Side-chain swaps in a minibinder against PTS glucose transporter subunit IIA

The target is PTS glucose transporter subunit IIA from an unclassified Erysipelothrix.

Target sequence: MGLFSRNKKSIDHQINAFTSGTVIPLKDVPDQVFAQGYMGEGVAIEPTDNNIYAPCDGVLTVVFPTGHAYGISREDGVELLVHLGIDTVELNGQGFTVLVKKGDKVKRGDKLAIVDWDFIKSQGKSTISPLIVTSGQAITITDIPQITPTIDDFIKII

Starting binder sequence: KKKKYKKMSKKERKEMKKAMIKLAKKFKEKGEKGKGFVLFIFFDSPELPPPGELKKMSDEEIDEYVEEKAEEFGVDFDDLKEVFDELKEELNQ

Backbone model:
């Protein structure tokens, strides 16, 4: 063993918030598909930060050109969806600046997008943004009213 | 071979969402959790055919569209095909 050994294959198991804001229970999301758990277990954030960050390490499997949704797949089979606002596909990319593309490998905390939340609100859209584990695992959510991307283990896989 | 569809009106998106919600609930009740996600990702796609167009698509047109989107999103063709067939059926009720 050398003086310094790096384990490049270690998986960071942390799932953090993709932005800063107020934590909203999934059941309180103003969209039946999310609130009823049809997509999987999760939580939402009402954002206070225009910057959107990768919640975990992985590969981006979904990046819509409109910039409102991001899917991340981990090597262990966990898959996540970050959905920015509600019904925001209807804005046709307005208010979203996409900084990544499908197939990009990301680390937790890498910037994915910039969202003009004031613009989103001006268009009559909710900014409440779900973070969903879409691969079917049970989860726990850290019980905290305000979250930032630097708080570890916002979501834990059971 | 890629076809671009007119953007759905608010009324058209509401129609599609109602059908999607009914179908997602059906999948959840049958224990088919992965199909709900496949359905939603297509509903949330900016290039989804409007309900009037989807209702008129032939089986061949659906197969071509589904093949393209299954490859694009990395989802199973048979799952997506089933989802689209059921969505079309729901819209025609």
């Amino acid at each position: 063993m050398g003086l310094f050994s790096r384990n490049k294959k270690s998986i960071d198991h942390q799932i953090n918030a993709f932005t800063s804001g107020t934590v909203i229970p999934l059941k309180d999301v103003p969209d039946q598909v999310f609130a009823q758990g049809y997509m999987g277990e999760g939580v939402a954030i009402e954002p206070t930060d225009n910057n959107i960050y990768a919640p975990c390490d992985g590969v981006l499997t979904v990046v819509f050109p409109t910039g409102h949704a991001y899917g991340i797949s981990r090597e262990d089979g966990v898959e996540l969806l970050v959905h920015l606002g509600i019904d925001t596909v209807e804005l046709n990319g307005q208010g979203f600046t996409v900084l990544v593309k499908k197939g990009d490998k990301v680390k937790r905390g890498d910037k994915l997008a910039i969202v003009d939340w004031d613009f989103i609100k001006s268009q009559g859209k909710s900014t409440i943004s779900p973070l969903i584990v879409t691969s079917g695992q049970a989860i726990t959510i850290t019980d905290i009213p305000q979250i930032t991307p630097t708080i570890d283990d916002f979501i834990k896989i059971i | 071979k890629k076809k671009k569809y007119k953007k759905m009106s608010k009324k058209e998106r509401k129609e599609m969402k109602k059908a999607m919600i009914k179908l997602a609930k059906k999948f959840k009740e049958k224990g088919e959790k992965g199909k709900g996600f496949v359905l939603f990702i297509f509903f949330d796609s900016p290039e989804l055919p409007p309900p009037g167009e989807l209702k008129k698509m032939s089986d061949e047109e659906i197969d071509e569209y589904v093949e393209e989107k299954a490859e694009e999103f990395g989802v199973d063709f048979d799952d997506l095909k089933e989802v689209f067939d059921e969505l079309k059926e729901e819209l025609n009720q």

All structures and changes in binding described here are computational predictions, and none is a laboratory measurement.

1. The first mutant swaps K to S at position 10 and I to V at position 41, and it performs on a par with the starting design in silico. In helix 1, K10 has no stable partner, and S10 only grazes target E90. In helix 2, I41 rests against target V62 and F64, whereas the shorter V41 keeps just a light contact with F64. Binder F40 meanwhile gains target F64 and A69 and loses F34, which may offset the change. The starting design remains the template, the best design so far and the basis for the next mutant.

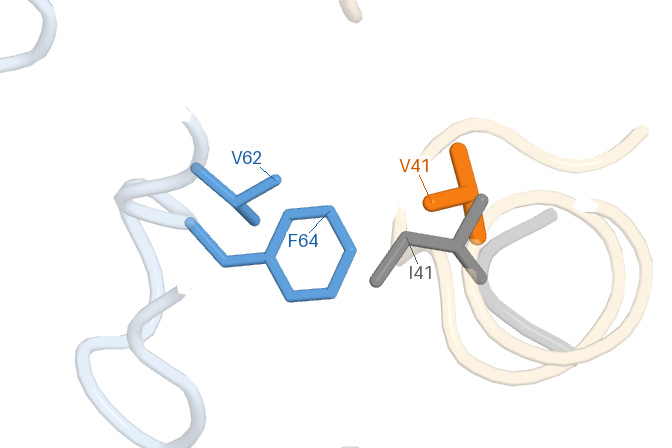
The I to V swap at position 41 near target V62 and F64, with the old side chain in gray, the new one in orange and target residues in blue. Here and below, any dashes link polar atoms that lie close in one sampled model; a bond that most other predictions lack is treated as absent in the text.

2. Swapping K to H at position 28 and D to E at position 44 gives a mutant that outperforms the template in silico. H28, in helix 1, stays against target Y38 but gives up the lysine's hydrogen bond to the backbone of target Q36. E44, in helix 2, keeps the side-chain hydrogen bonds to target H68 and H83, loses a bond from its own backbone to H68, and reaches target F64. The ring contact at position 28 or the longer reach at 44 could be responsible. Both swaps enter the template.

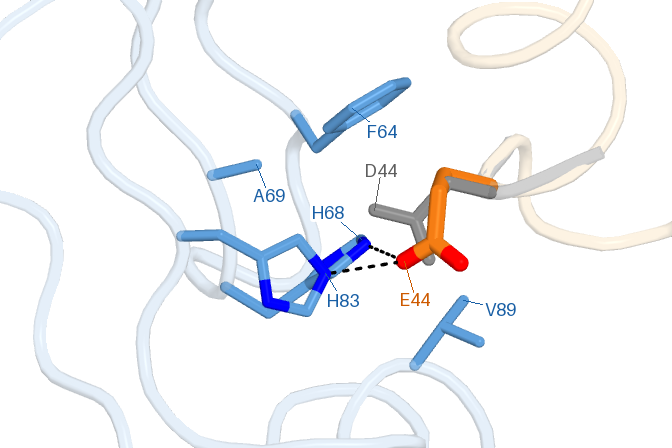
The D to E swap at position 44, with target F64, H68 and H83.

3. This mutant combines A to R at position 24, H to T at position 28 and E to D at position 72. It underperforms by a wide margin in silico and is dropped. Like the alanine, R24 contacts target Y38, and it adds a hydrogen bond to that residue's backbone and a contact with target M39. T28, however, hardly reaches Y38, and binder K33 loses target G136. D72, in helix 4, retains the backbone hydrogen bond to target K102. Crowding by the arginine or poorer coverage of Y38 may outweigh the added bond.

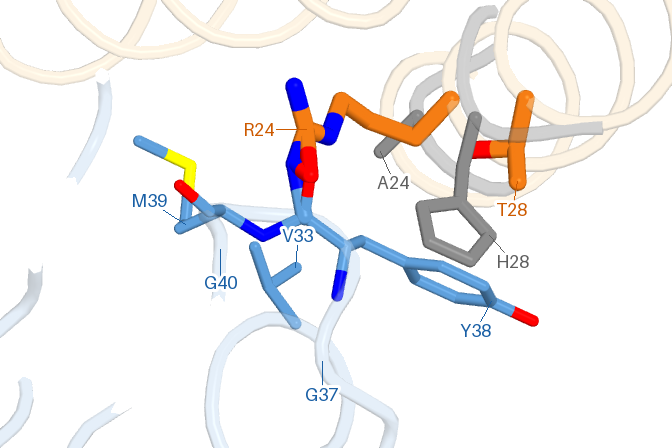
The A to R swap at position 24 and H to T swap at position 28, with target Y38 and M39.

4. With E to Q at position 44, E to D at position 72 and F to Y at position 73, the mutant underperforms in silico, and the template stands. Q44 still lies against target F64 and H68 and hydrogen bonds to H68, but the bond to target H83 disappears. An amide may suit these histidines less well than a charged carboxylate does. In helix 4, D72 keeps its backbone bond to target K102, and Y73 loses the phenylalanine's faint contact with F64, so position 44 is not the only possible cause.

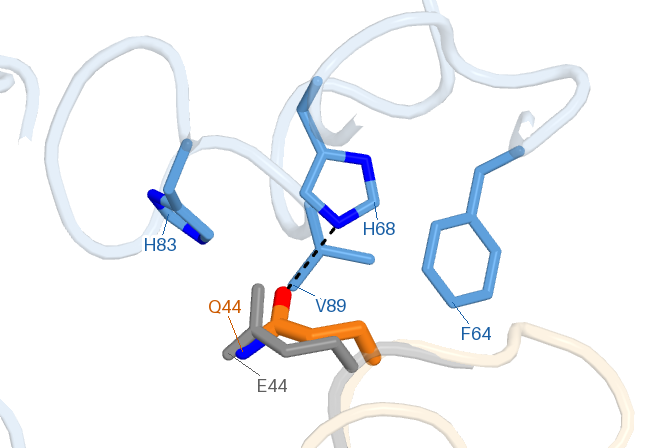
The E to Q swap at position 44, with target F64, H68 and H83.

5. Swaps of I to R at position 21 and E to S at position 44 also underperform in silico and are not kept. In helix 1, R21 settles against target V33, where the isoleucine only skims Q32, V33 and Y38. S44 contacts target F64 and bonds to H68 through its backbone, but its side chain bonds to neither H68 nor H83. Serine is short and uncharged, so this again suggests a need for an acid, although the arginine may contribute.

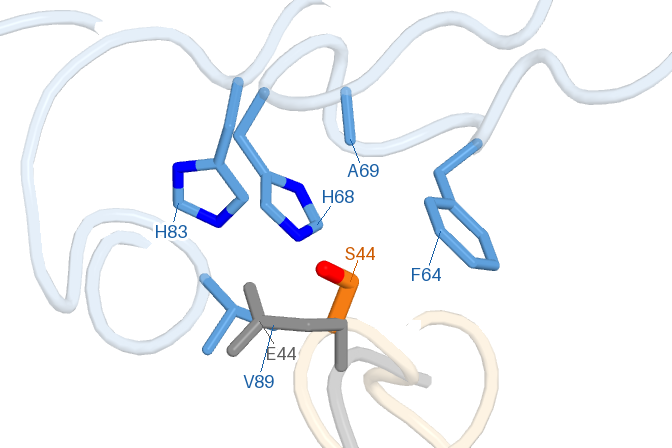
The E to S swap at position 44, with target F64, H68 and H83.

6. A single swap, F to Y at position 40, underperforms the template in silico. Either ring sits on helix 2 against target F34, M39, L81 and H83. The tyrosine adds a hydrogen bond to H83, while binder K33 loses target G136. Burying a hydroxyl in this largely nonpolar pocket probably costs more than the new bond returns. F40 is retained.

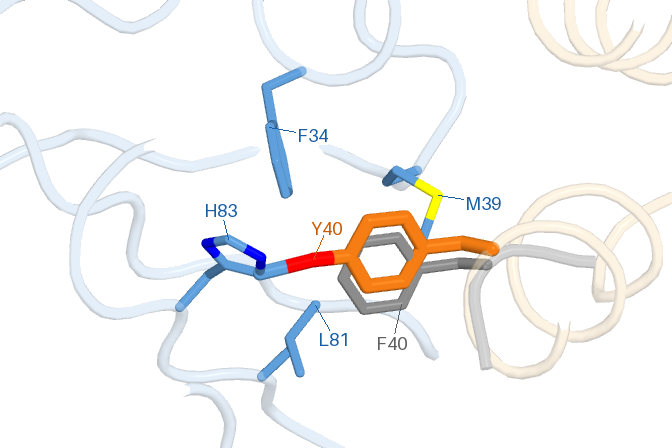
The F to Y swap at position 40, with target F34, M39, L81 and H83.

7. The mutant carrying R to E at position 13 and E to D at position 44 underperforms in silico and is set aside. R13, in helix 1, forms a salt bridge with target E90, whereas E13 puts a negative charge beside that same acid. D44 keeps the hydrogen bonds to target H68 and H83 and restores the backbone bond to H68, and binder I21 gains target Q32. Since the histidines remain engaged, repulsion at position 13 is the likelier explanation.

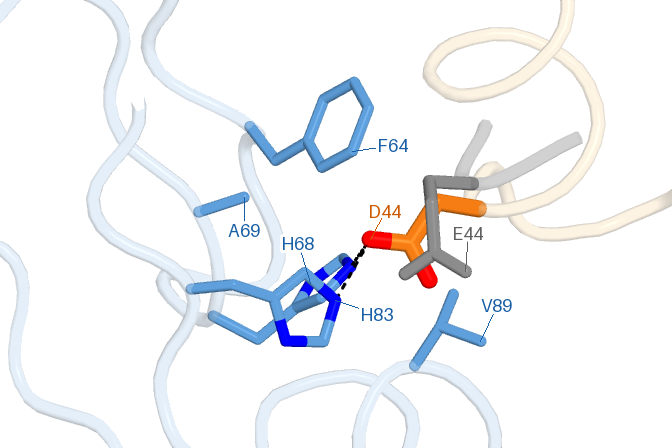
The E to D swap at position 44, with target F64, H68 and H83.

8. Swapping K to R at position 33 leaves performance essentially unchanged in silico. Both long, positive side chains extend from helix 2 to target G136, and the arginine finds no additional partner. The backbone bond from binder E72 to target K102 is lost with little apparent cost. The template keeps K33.

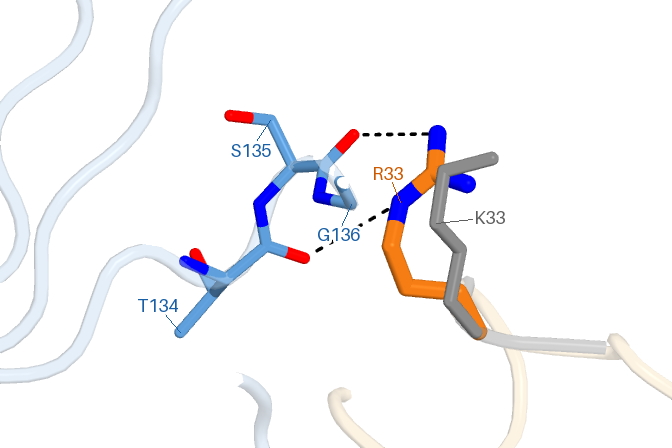
The K to R swap at position 33, with target T134, S135 and G136.

9. A lone swap of P to Y at position 46 outperforms the template in silico. In the loop after helix 2, the proline only brushes target F64 and T66, while the larger tyrosine lies against target V89. Binder F40 also gains target V33, although binder R13, M20 and K33 lose close contact with target E90, V33 and G136, respectively. Covering the nonpolar valine with a ring plausibly helps, as might freeing the loop from proline's constraint. Y46 joins the template.

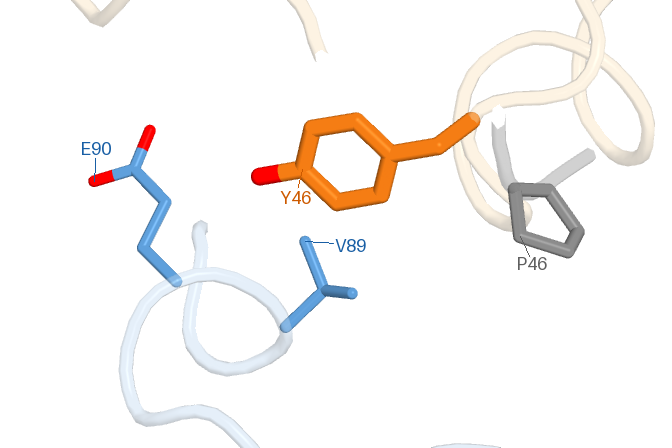
The P to Y swap at position 46, with target V89 and E90 and the old binder laid onto the new pose.

10. The swap of D to E at position 85 neither outperforms nor underperforms in silico to any clear degree. This helix 5 position makes no lasting contact with the target in either form, and the swap preserves its charge. It is not carried forward.

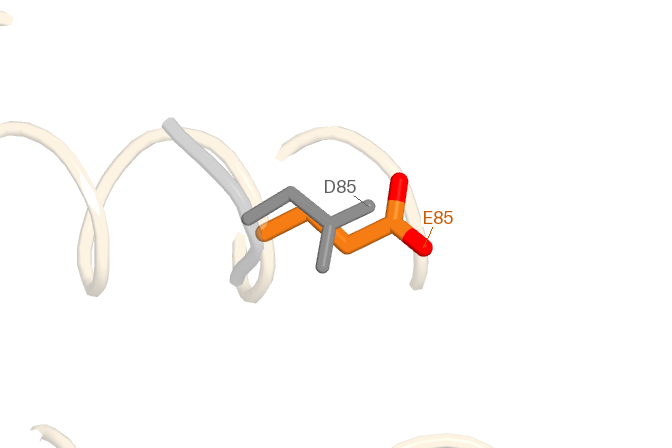
The D to E swap at position 85, with no target residue close enough to be drawn.

11. Pairing K to R at position 17 with F to H at position 40 yields a mutant that underperforms in silico. K17, in helix 1, forms salt bridges with target D31 and D87, but R17 reaches only D31. The smaller, more polar H40 keeps target F34 and M39 while losing V33 and H83. Either loss could matter, and the latter agrees with mutant 6 in suggesting that the pocket prefers a nonpolar ring. The template is unchanged.

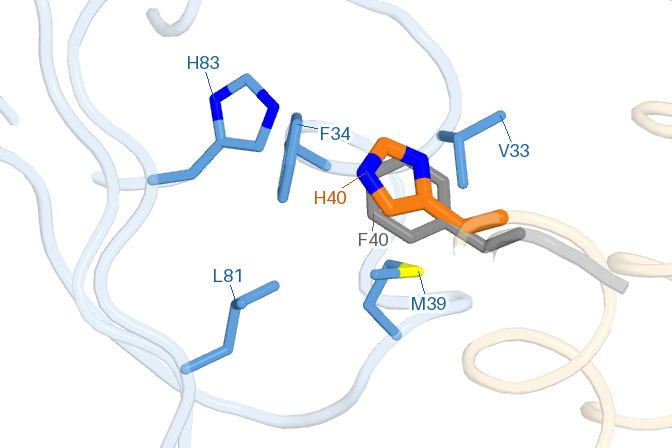
The F to H swap at position 40, with target V33, F34, M39 and H83.

12. This mutant makes three swaps in helix 2: K to R at position 33, F to V at position 37 and E to D at position 44. It outperforms the template in silico. Where K33 only grazes target Y38, R33 lies along target M39 and S135 and hydrogen bonds to the backbone of T134 and S135. V37 keeps the phenylalanine's contact with T134 and adds M39. D44 holds target H68 and H83 and regains the backbone bond to H68. Elsewhere, binder S45 meets target F64, and binder R13 closes on target E90 and gains a salt bridge to D87. Arginine alone makes no clear difference in mutant 8, so the smaller valine, one helical turn away, may give it room to reach the target backbone. No swap can be credited separately, and all three enter the template.

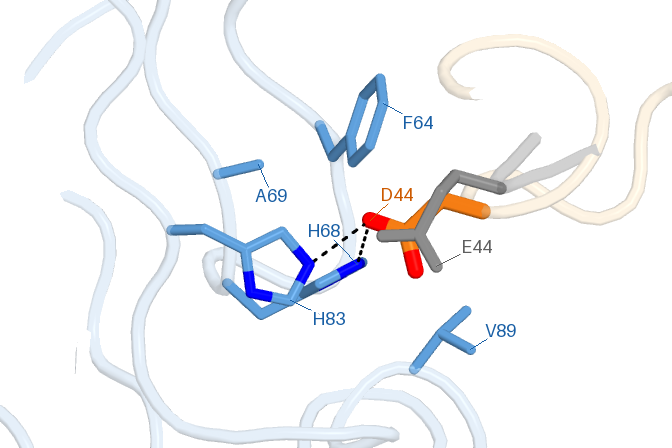
The E to D swap at position 44, with target F64, H68 and H83.

13. Together, K to E at position 25, R to K at position 33 and Y to H at position 46 underperform in silico, and none is kept. E25, in helix 1, preserves the contact with target Y38. H46 stays against target V89 and adds hydrogen bonds to its backbone and to target N92, while binder E72 regains its bond to target K102. K33, however, loses the arginine's hold on target M39, T134 and S135, and binder R13 loses its bridge to target D87. These losses appear to outweigh the new bonds, perhaps because lysine cannot match arginine's broad, hydrogen-donating tip.

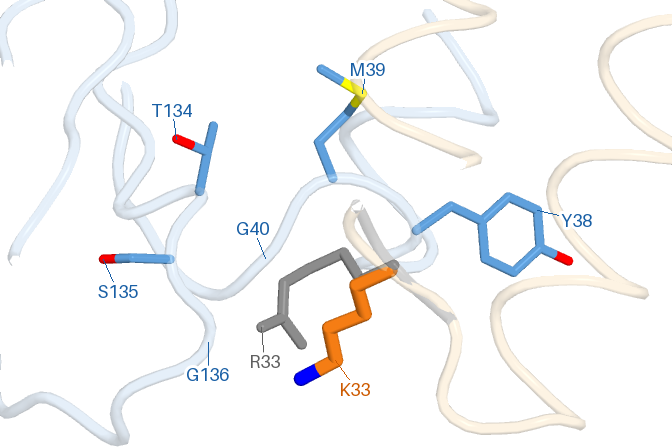
The R to K swap at position 33, with target Y38, M39, T134 and S135.

14. With K to M at position 25, the mutant roughly matches the template in silico. Methionine leans on target Y38 just as lysine does, suggesting that the contact depends on the hydrocarbon part of the side chain more than on its charge. K25 stays.

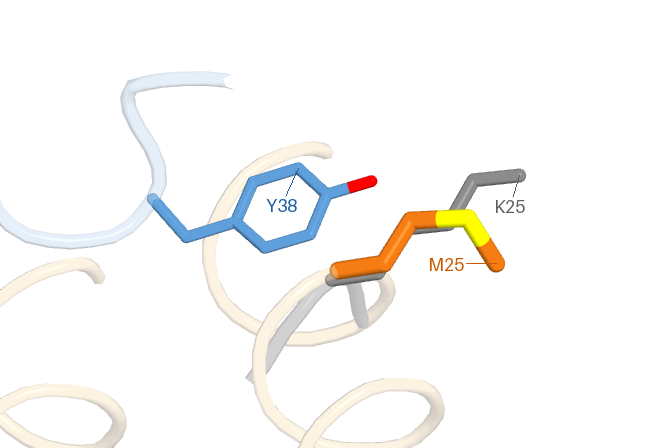
The K to M swap at position 25, with target Y38.

15. The mutant with R to K at position 13 and R to E at position 33 underperforms heavily in silico and is discarded. K13 remains positive, yet it loses the salt bridges to target D87 and E90 and only skims E90. E33 cannot donate hydrogen bonds to the backbone carbonyls of target T134 and S135, and it is left with a faint contact to target Y38. Binder F40 also loses target V33, while binder F73 gains a backbone bond to target K102. Removing polar anchors from helices 1 and 2 at once probably explains the size of the drop.

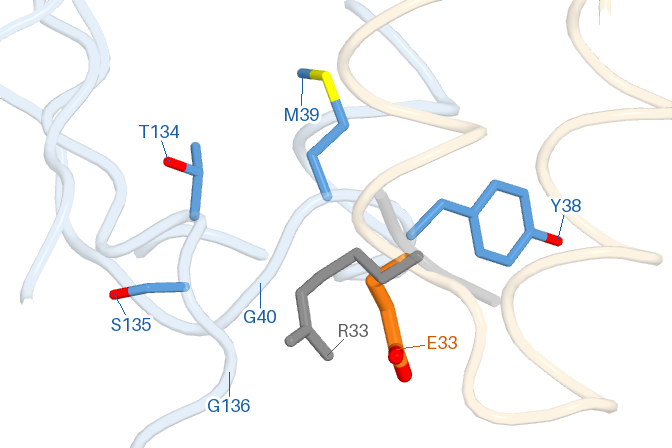
The R to E swap at position 33, with target Y38, M39, T134 and S135.

16. Swapping I to V at position 21 makes little difference in silico. The isoleucine has only slight contact with target Y38, and the valine is similarly distant from target Q32 and Y38, so trimming this peripheral side chain seems to remove little. The template keeps I21.

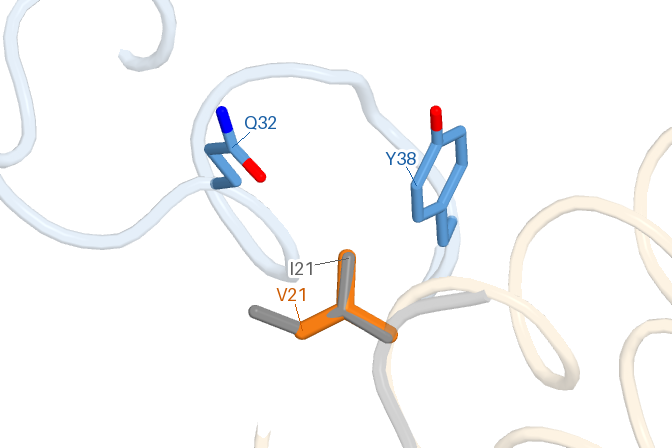
The I to V swap at position 21, with target Q32 and Y38.

The best design overall is mutant 12, which far outperforms the starting design in silico and has a confidently predicted interface. It differs from the start by H28, R33, V37 and Y46, with position 44 back at its original aspartate.

Final binder sequence: KKKKYKKMSKKERKEMKKAMIKLAKKFHEKGERGKGVVLFIFFDSYELPPPGELKKMSDEEIDEYVEEKAEEFGVDFDDLKEVFDELKEELNQ

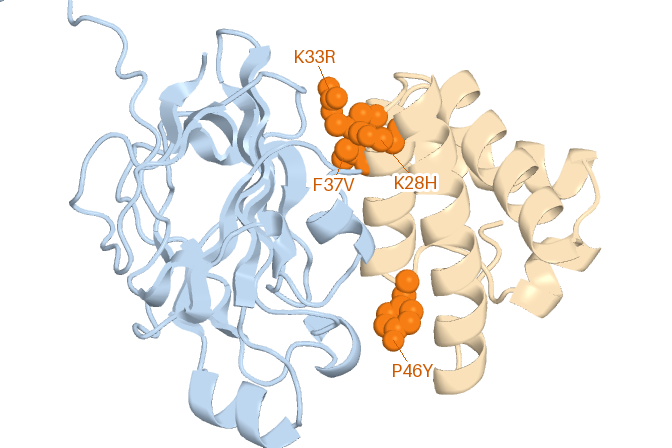
The whole final complex, with the target in pale blue, the binder in pale orange and side chains that differ from the start as orange spheres.

For this target, the predictions favor a nonpolar center with polar anchors around it. On helix 2, position 40 is best served by phenylalanine in the pocket formed by target V33, F34, M39, L81 and H83. Position 44 favors an acid, either D or E, that bonds to target H68 and H83. Arginine at 33 engages the backbone of target T134 and S135 in designs that also carry valine at 37, and tyrosine at 46 covers target V89. On helix 1, R13 and K17 meet the acidic target residues D31, D87 and E90, while A24, K25 and H28 cover target Y38. Conservative swaps at 21 and 85, and methionine at 25, are tolerated.

The predictions disfavor a polar ring at 40 and, on the evidence of combined swaps, a neutral residue at 44, replacement of the arginines at 13 and 33, and a bulky residue at 24 paired with a small one at 28. An added hydrogen bond does not by itself improve predicted binding, particularly when it comes with a buried hydroxyl or the loss of an existing anchor.